The target is a BolA family transcriptional regulator from Pseudomonadota: MTSTLDLIREKLAVLEPEHISLEDDSAAHAGHAGAREGGHYQLTIVSAAFTGLNRVARHRLVYQTLGELMQTRIHALAIQALSPDEL

The starting binder is a nanobody, numbered sequentially along its chain: QVQLVESGGGLVQAGGSLRLSCAASGSIPSINLKGWYRQAPGKERELVAAIDDLGNIKYADSVKGRFTISRDNAKNTVYLQMNSLKPEDTAVYYCNFERLIFRPGKDVTDDYWGKGTPVTVSS

Modelled complex:
């Protein structure tokens, strides 16, 4: 059985990241009445693919790369997308 | 439980300088924006300066050329160098860290605030 984190890492590999940090943050929201959504993730990704892109374009690229996972498995995603020269 | 801690405030004469620092007591992942706000007695809190994770910087018009924001990513710290201080700069200065959370349909903001550090500029 392939975890959602594994699926996300697999999809993001096409961006050839130099660094990726991905955490499941769903447990932090489990106690609220509306927090049964699940699928809360925190992503930091460093890739040359982001070079020259503004924030909106970077987030669109991540969204497009994740594809249907954004619709089926991911309910909320905190994204930090950086180029290598921005470290 | 993560807290933001400001330091470097105090009393200074007009024309003087202060350097504010803000550090997180622990790790806050995926921070997109760090900034300084201030609130003078009887006024609303206003943005002073902000720096995002891409290196873009914005200043309030009233501080341009006098204040400089900077950061140290390794220490997860943001700074405000305040030069040529005026009595109008008297306020409590607050540090703010912000991250964007992307959801289908609508993005939301998650904010962290310090407790503030007072700055008094005497004439």
């Amino acid at each position: 059985m392939t975890s959602t984190l594994d699926l996300i890492r697999e999809k993001l590999a096409v961006l050839e990241p130099e660094h990726i940090s991905l955490e499941d943050d769903s447990a932090a929201h489990a106690g609220h009445a509306g927090a049964r959504e699940g699928g809360h993730y925190q992503l930091t990704i460093v890739s040359a693919a982001f070079t020259g892109l503004n924030r909106v374009a970077r987030h669109r690229l991540v969204y497009q790369t994740l594809g249907e996972l954004m619709q089926t498995r991911i309910h909320a995603l905190a994204i930090q997308a950086l180029s290598p020269d921005e470290l | 439980q993560v807290q933001l801690v400001e330091s470097g405030g105090g009393l200074v004469q007009a024309g003087g300088s202060l350097r504010l620092s803000c550090a997180a007591s622990g790790s806050i992942p995926s921070i997109n924006l760090k900034g300084w706000y201030r609130q003078a007695p009887g006024k609303e809190r206003e943005l002073v300066a902000a720096i995002d994770d891409l290196g873009n910087i914005k200043y309030a018009d009233s501080v341009k050329g006098r204040f400089t924001i900077s950061r140290d990513n390794a220490k997860n710290t943001v700074y405000l160098q305040m030069n040529s201080l005026k009595p109008e700069d008297t306020a409590v200065y607050y540090c703010n860290f912000e991250r964007l959370i992307f959801r289908p349909g609508k993005d939301v903001t998650d904010d962290y605030w310090g407790k503030g550090t007072p700055v008094t500029v005497s004439s």

All structures and binding effects here are predictions, made by assessing computer-built interfaces, and none is measured.

If P29->I in CDR1 and V108->T in CDR3 are introduced into the binder, predicted binding improves greatly, and this variant becomes the parent sequence for the next step. Binder P29 rests against target Q42. I29 keeps that contact, reaches target S21, and forms a backbone hydrogen bond to Q42, plausibly because isoleucine has the backbone NH that proline lacks. Binder position 108 makes no lasting contact with either side chain, so I29 is the likelier contributor, although this step does not separate the two.

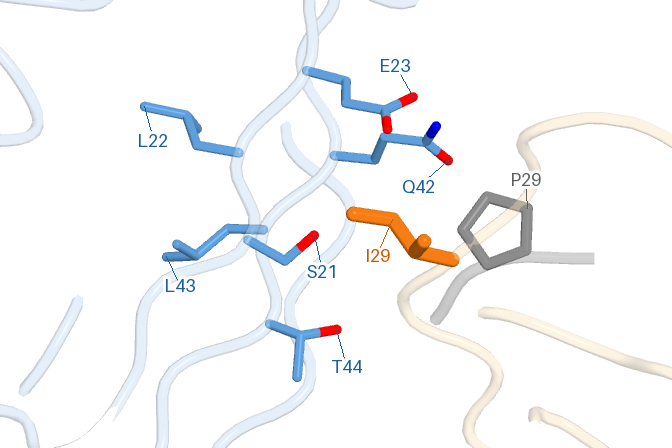
P29->I beside target S21, E23 and Q42, with the old side chain gray, the new one orange and target residues blue. Only one of the repeated predictions is pictured each time, with dashes for its possible hydrogen bonds; the discussion ignores those that don't recur across predictions.

The D53->M variant, altered in CDR2, is predicted to be a far weaker binder than the parent sequence. Binder D53 forms a salt bridge with target R55, hydrogen-bonds to target Q80, and lies against Q80 and L82. With methionine, the binder cannot be placed on the target with confidence. Methionine offers hydrophobic surface but no negative charge, which suggests that packing alone cannot replace the polar interactions here.

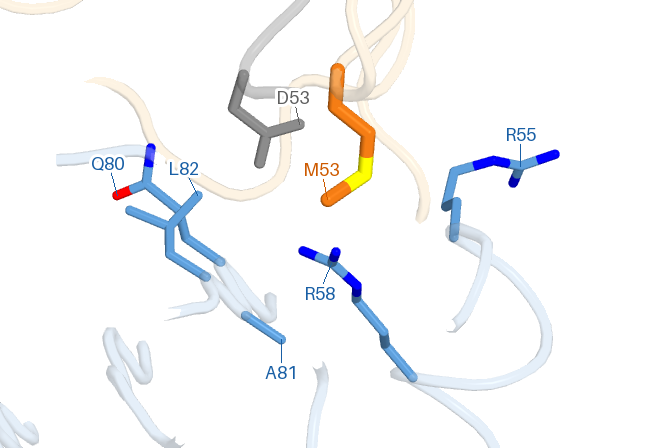
D53->M among target R55, R58, Q80 and L82.

Binding is evaluated for D52->N in CDR2 with P104->L in CDR3, which together hurt it badly in the prediction. Binder D52 also pairs with target R55, while binder P104 only grazes target M70 and H75. The variant has no reliable bound arrangement. Asparagine keeps roughly the shape of aspartate without its charge, so a lost salt bridge is a reasonable explanation, but removing the proline could also loosen CDR3.

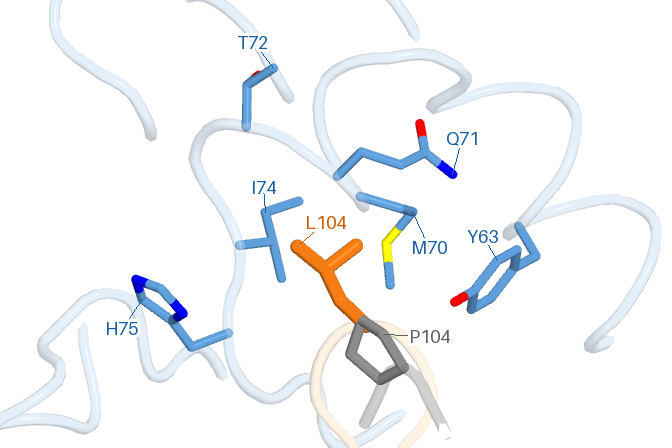
P104->L near target Y63, M70 and H75, with the variant laid onto the parent's pose.

What I31->L in CDR1 and F102->K in CDR3 do, basically, is sharply reduce predicted binding. Binder I31 hydrogen-bonds through its backbone to target Q80. Binder F102 lies against target H59 and I79 and pairs backbone to backbone with target L77. The variant's placement is too uncertain to read new contacts. Putting a charged lysine on a largely hydrophobic patch is the more obvious liability, though the leucine may contribute.

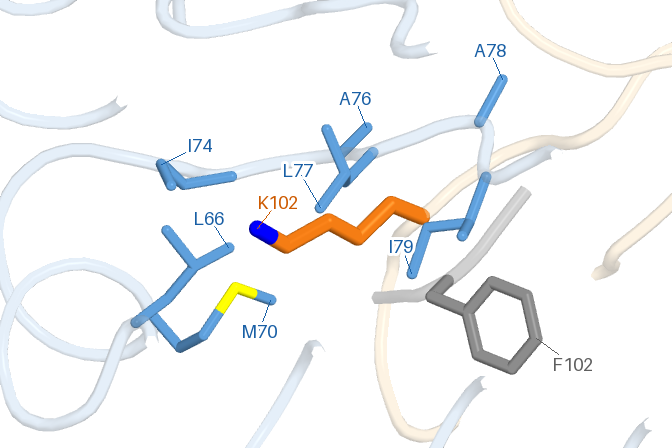
F102->K near target M70, L77 and I79, superimposed on the parent's pose.

Binding to the target is examined for S30->H in CDR1 with D52->Y, and the computed result is a large loss relative to the parent sequence. Binder S30 hydrogen-bonds to target T44 and the backbone of target L43 while sitting against target A78. No convincing complex emerges for the variant. Histidine may be too big for the serine's place, and tyrosine gives up the salt bridge to target R55; either could be responsible.

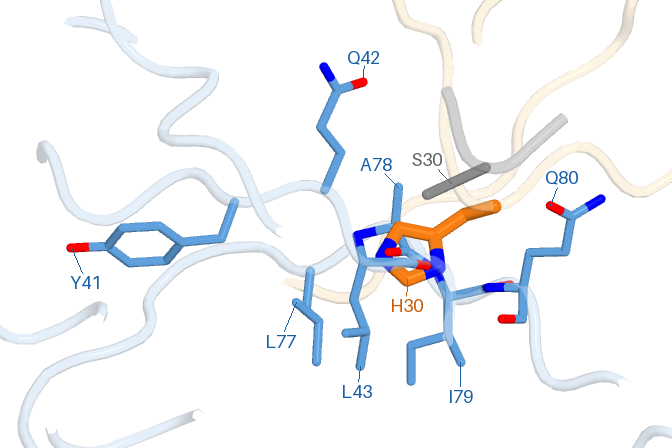
S30->H beside target Q42, L43 and A78, overlaid on the parent's pose.

If S30->Y and the CDR3 substitution I101->M are introduced, binding is expected to weaken greatly. In the parent sequence, binder I101 covers target A76 and A78, and binder S30 meets that same A78. The variant finds no dependable position. These target alanines allow a close approach, so a bulky ring or a longer chain could hold the two proteins apart.

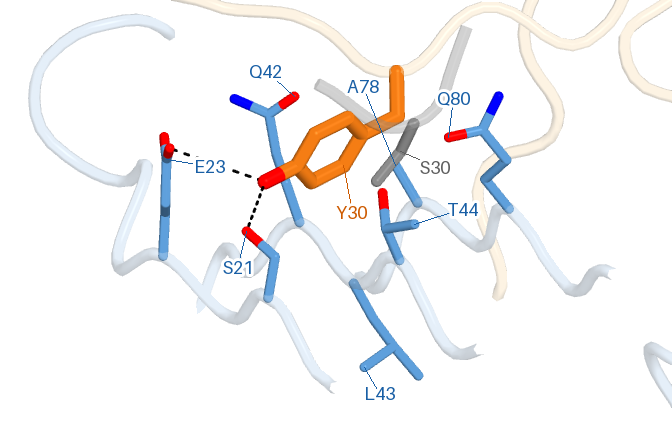
S30->Y among target Q42, L43, T44 and A78.

The variant carrying I29->P and, in CDR2, N56->S is a much weaker predicted binder than the parent sequence. The restored proline still touches target Q42, but the backbone hydrogen bond to it and the contact with target S21 both disappear. Binder position 56 has no persistent contact before or after. This mirrors the first step with a different accompanying substitution, strengthening the inference that I29 matters.

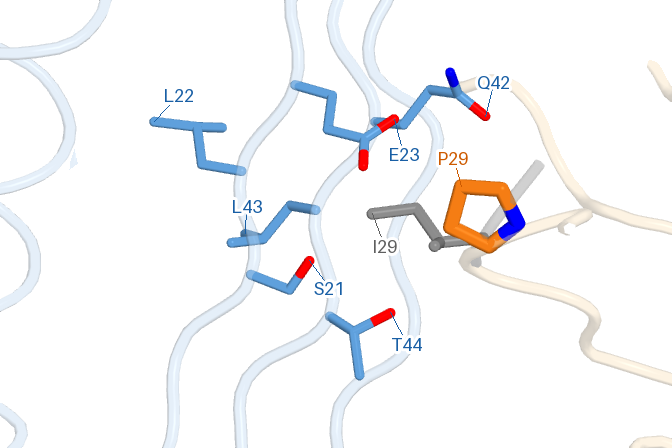
I29->P beside target S21, E23 and Q42.

Binding is evaluated for I101->V with F102->L, which help it in the prediction, and both enter the parent sequence. Binder V101 still covers target A76 and A78. Binder L102 keeps the contacts with target H59 and I79 and the backbone pairing with target L77, and now also nestles against L77. Nearby, binder S30 gains contact with target I79, and binder L100 with target R55 and H59. Slightly smaller hydrophobic side chains may let the loop settle closer, though the credit belongs to the pair.

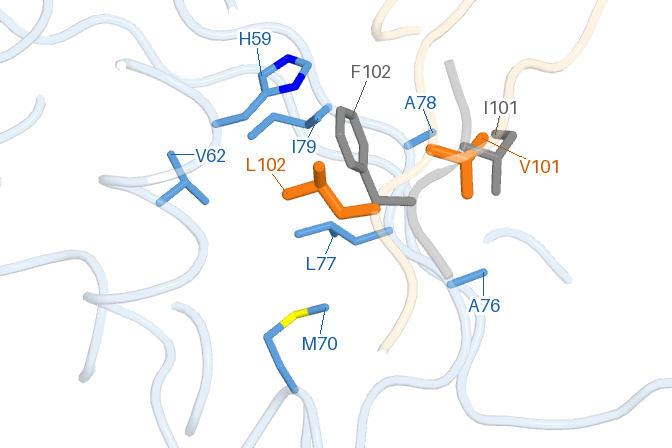
I101->V and F102->L with target H59, A76, L77, A78 and I79.

The effect of L100->S and D110->E, both in CDR3, is to boost predicted binding, so they are carried forward. Binder S100 gives up leucine's packing against target R55 and H59 but retains the backbone pairing with target I79. Binder D110 has no stable contact, whereas the longer E110 hydrogen-bonds to target H29, despite approaching the like-charged target D25. Binder L102 also reaches target Y63. The gains apparently outweigh the costs, but which substitution supplies the benefit is unresolved.

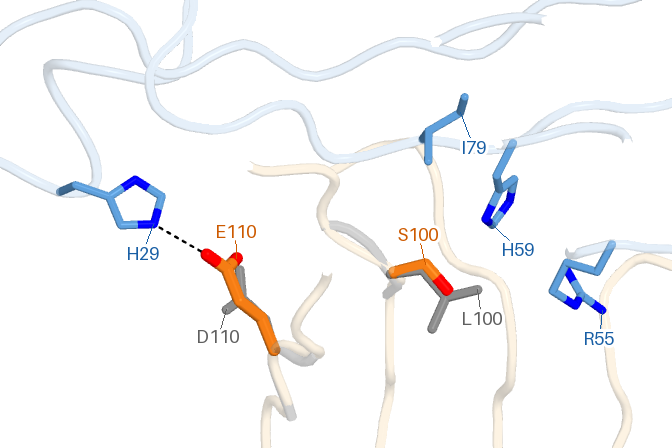
L100->S and D110->E with target H29, R55, H59 and I79.

Binding is examined for L54->F in CDR2, and the result is a predicted gain that makes this variant the parent sequence. Binder L54 touches only target R55, while F54 spreads across target R55, R58, L82 and E86. An aromatic ring can suit such a charged neighborhood because arginine and glutamate have hydrocarbon stems, and arginine's flat tip can stack against a ring. As the only substitution in this step, F54 can be credited directly.

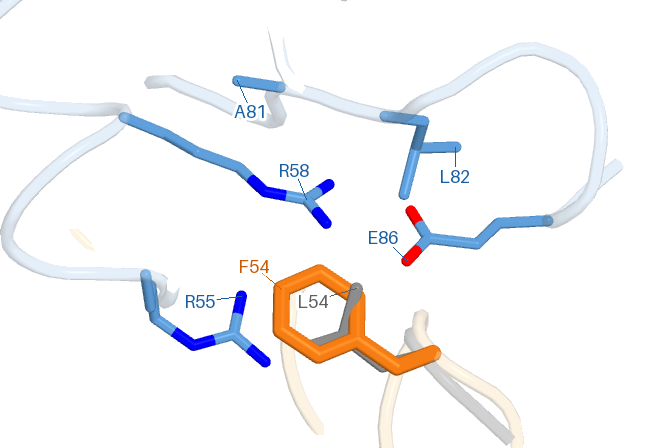
L54->F among target R55, R58, L82 and E86.

If F54->A is introduced, modelled binding weakens greatly. Alanine's methyl group only brushes target E86, and the ring's packing against target R55, R58 and L82 is gone. Binder N32 also loses contact with target R55. Being hydrophobic seems insufficient here unless the side chain is also large enough to span the patch.

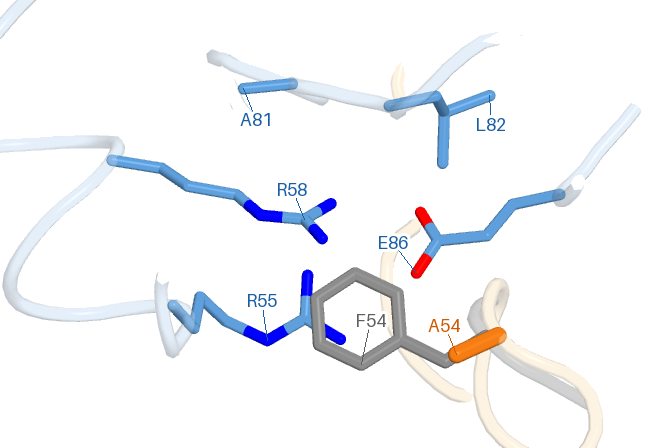
F54->A beside target R55, R58, L82 and E86.

The F54->S variant is predicted to bind far more weakly than the parent sequence. Binder S54 gains a hydrogen bond to target E86, but the ring's packing disappears, as does the salt bridge between binder D52 and target R55. A hydrogen bond at a protein surface competes with water, so it probably repays little of what is lost.

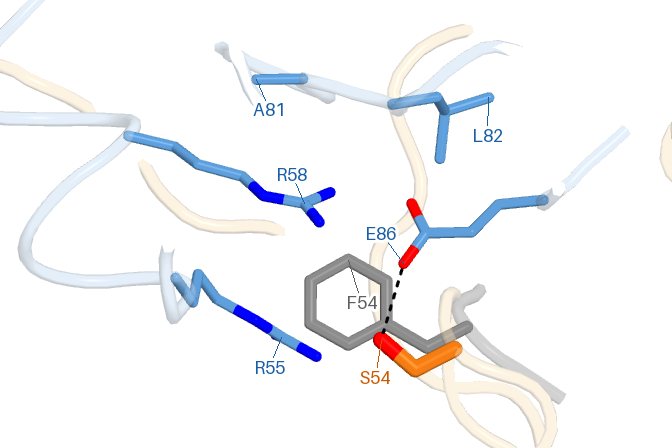
F54->S with target R55, R58, L82 and E86.

Binding is evaluated for S30->M with F54->I, which are predicted to hurt it severely. Binder M30 touches target Q42, L43, T44, I79 and Q80, but lacks serine's hydrogen bond to the L43 backbone. Binder I54 contacts the target's N54, R58 and E86 while letting go of its R55 and L82. Binder S27 also loses its hydrogen bonds to target E23 and Q42. Methionine's wider contact may therefore reflect crowding that displaces CDR1, although the missing ring could equally explain the loss.

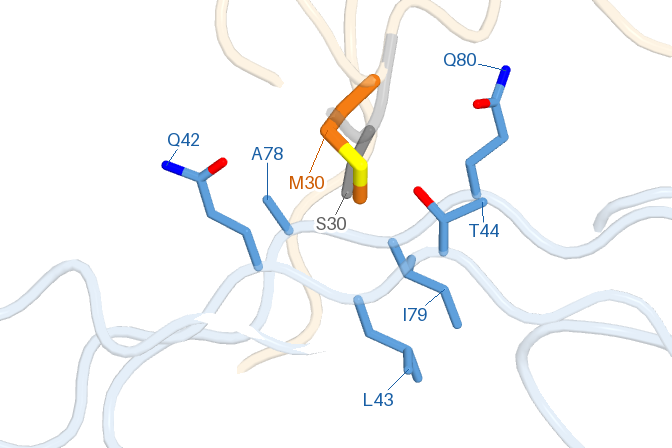
S30->M among target Q42, L43, T44, I79 and Q80.

What S30->D and S100->V do, in short, is greatly reduce expected binding. The parent sequence uses these serines to hydrogen-bond to the target backbone at L43 and I79, respectively, and the variant yields no trustworthy complex. Burying aspartate's charge is likely to be costly, and branched valine might disturb the backbone pairing, but there are no new contacts to check either idea against.

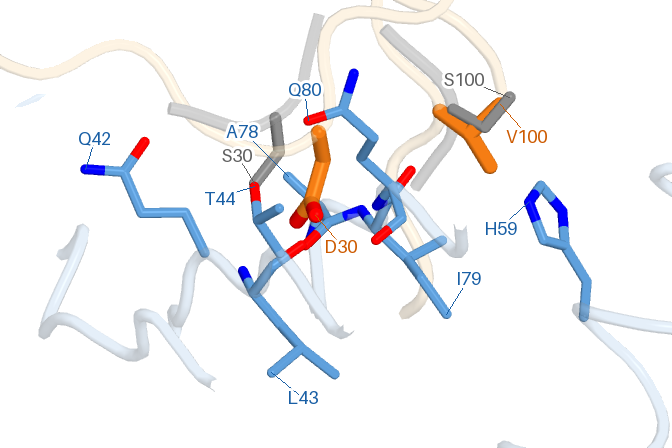
S30->D and S100->V near target L43, H59, A78 and I79, laid onto the parent's pose.

Binding is examined for I29->L with S100->R, and the prediction is a large loss relative to the parent sequence. Binder L29 keeps its interactions with target E23 and Q42 but no longer reaches target S21. Binder R100 preserves the backbone pairing with target I79 and touches target H59, yet brings a positive charge close to target R55. Repulsion beside the arginine that binder D52 and D53 engage is a plausible cause, perhaps compounded by leucine's poorer fit.

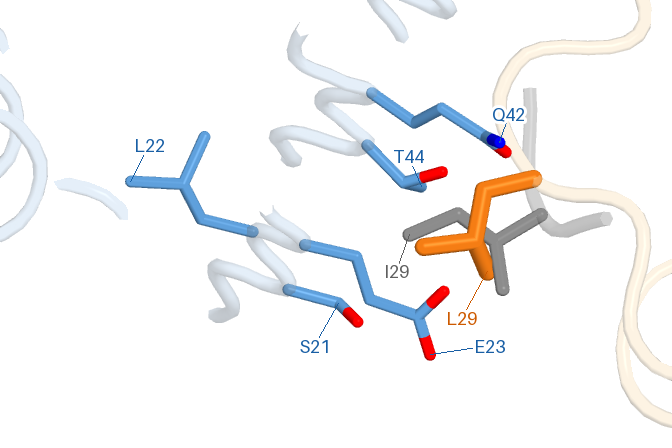
I29->L beside target S21, E23 and Q42.

If S30->E and D53->N are introduced, computed binding falls steeply, and the binder's position on the target becomes uncertain. Glutamate puts a long, charged chain where serine fits against target L43, A78 and I79. Asparagine could in principle still hydrogen-bond to target Q80, but cannot form aspartate's salt bridge with target R55. Either change could account for the result.

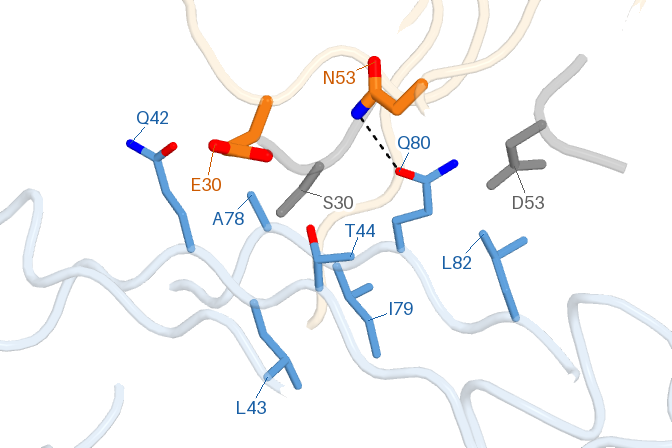
S30->E and D53->N with target L43, A78, I79, Q80 and L82.

The variant with L102->F and G105->E, both in CDR3, is a far weaker predicted binder than the parent sequence. Binder F102 retains target H59 and I79 and the backbone pairing, but loses leucine's packing against target Y63 and L77. Binder G105 just skims Y63, and E105 makes no consistent contact. This agrees with leucine fitting the patch better, though replacing a flexible glycine may also strain the loop.

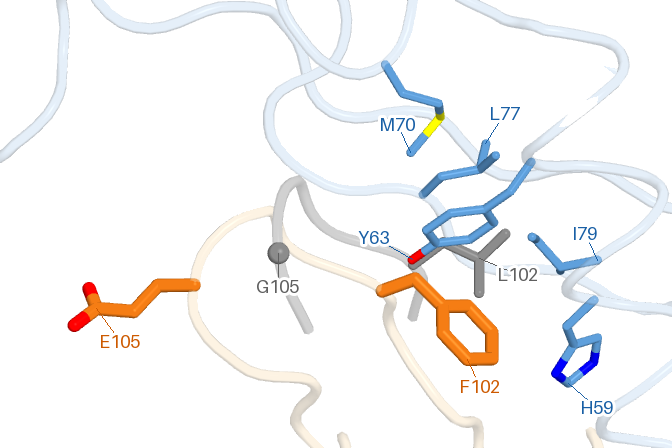
L102->F and G105->E near target H59, Y63, L77 and I79.

Binding is evaluated for S27->D in CDR1 with L102->Y, which hurt it greatly in the model and leave no well-defined complex. Binder S27 hydrogen-bonds to target E23, so aspartate would set one negative charge beside another. Tyrosine would bring a larger ring and a polar hydroxyl to the place leucine occupies among target H59, Y63, L77 and I79. Both are credible problems, and this step cannot distinguish them.

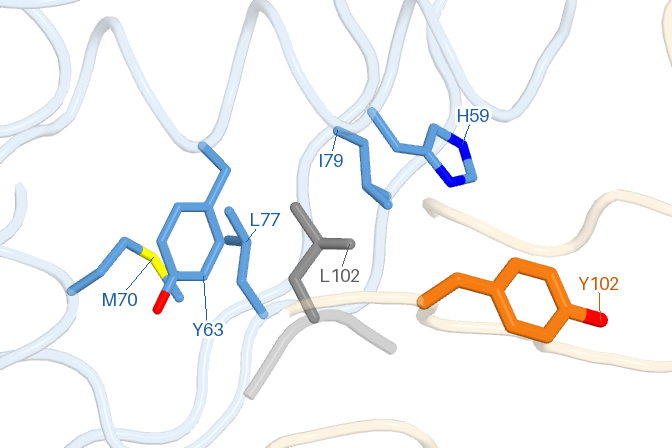
L102->Y among target H59, Y63, L77 and I79, superimposed on the parent's pose.

What S30->K and G105->V do is reduce predicted binding by a wide margin. Binder K30 lies against target Q80, abandoning serine's hydrogen bond to target L43 and its packing against target A78 and I79. Binder S27 loses its backbone hydrogen bond to target Q42, and binder V105 finds no steady partner. New contacts from binder L102 to target V62 and from binder P104 to target Q71 do not appear to make up for the disturbed CDR1, though the lost glycine may share the blame.

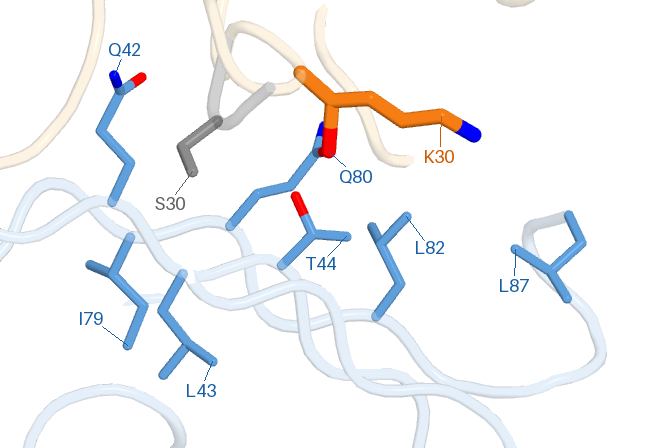
S30->K near target L43, I79, Q80 and L82.

The best design overall is the parent sequence established by L54->F. It carries P29->I, L54->F, L100->S, I101->V, F102->L, V108->T and D110->E, has a confidently modelled interface, and is predicted to bind far better than the starting nanobody.

Its sequence is: QVQLVESGGGLVQAGGSLRLSCAASGSIISINLKGWYRQAPGKERELVAAIDDFGNIKYADSVKGRFTISRDNAKNTVYLQMNSLKPEDTAVYYCNFERSVLRPGKDTTEDYWGKGTPVTVSS

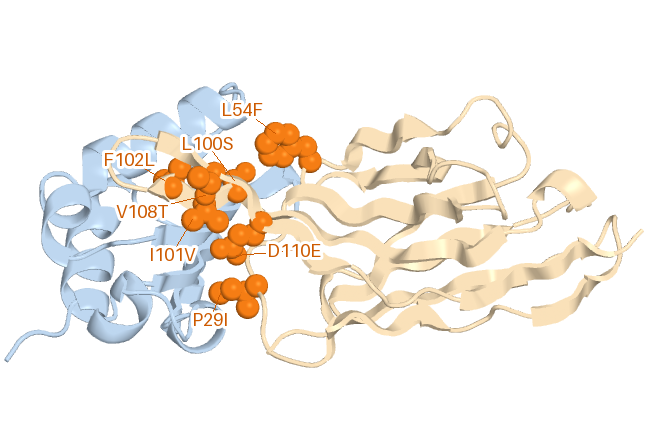
The whole final complex, with the target pale blue, the binder pale orange and side chains that differ from the start as orange spheres.

The predictions favor a binder that lies close along the target strand from A76 to Q80, held by hydrogen bonds from the backbones of binder I31, S100 and L102 and from binder N32. Compact side chains suit this approach: serine at binder position 100, valine at 101 over the target alanines, and leucine at 102 against target H59, Y63, L77 and I79. In CDR1, the favored arrangement has S27 bonding to target E23, isoleucine at 29 with a free backbone NH, and a small hydrogen-bonding serine at 30. Every variant replacing S30 fares far worse, although each also carries another substitution.

Around target R55, the predictions favor negative charges at binder positions 52 and 53 and a broad aromatic side chain at 54. The evidence is most direct for D53 and F54, where single substitutions isolate the effect. Binder R99 adds a salt bridge to target D25 but is never varied, and binder E110 reaches target H29.

The changes to avoid, as far as these predictions show, are proline at binder position 29, bulk or charge at 30, loss of the acids at 52 and 53, and a small residue at 54. Paired substitutions also argue against a ring or a charge at 102, replacing the glycine at 105, and placing a like charge beside target E23 or R55.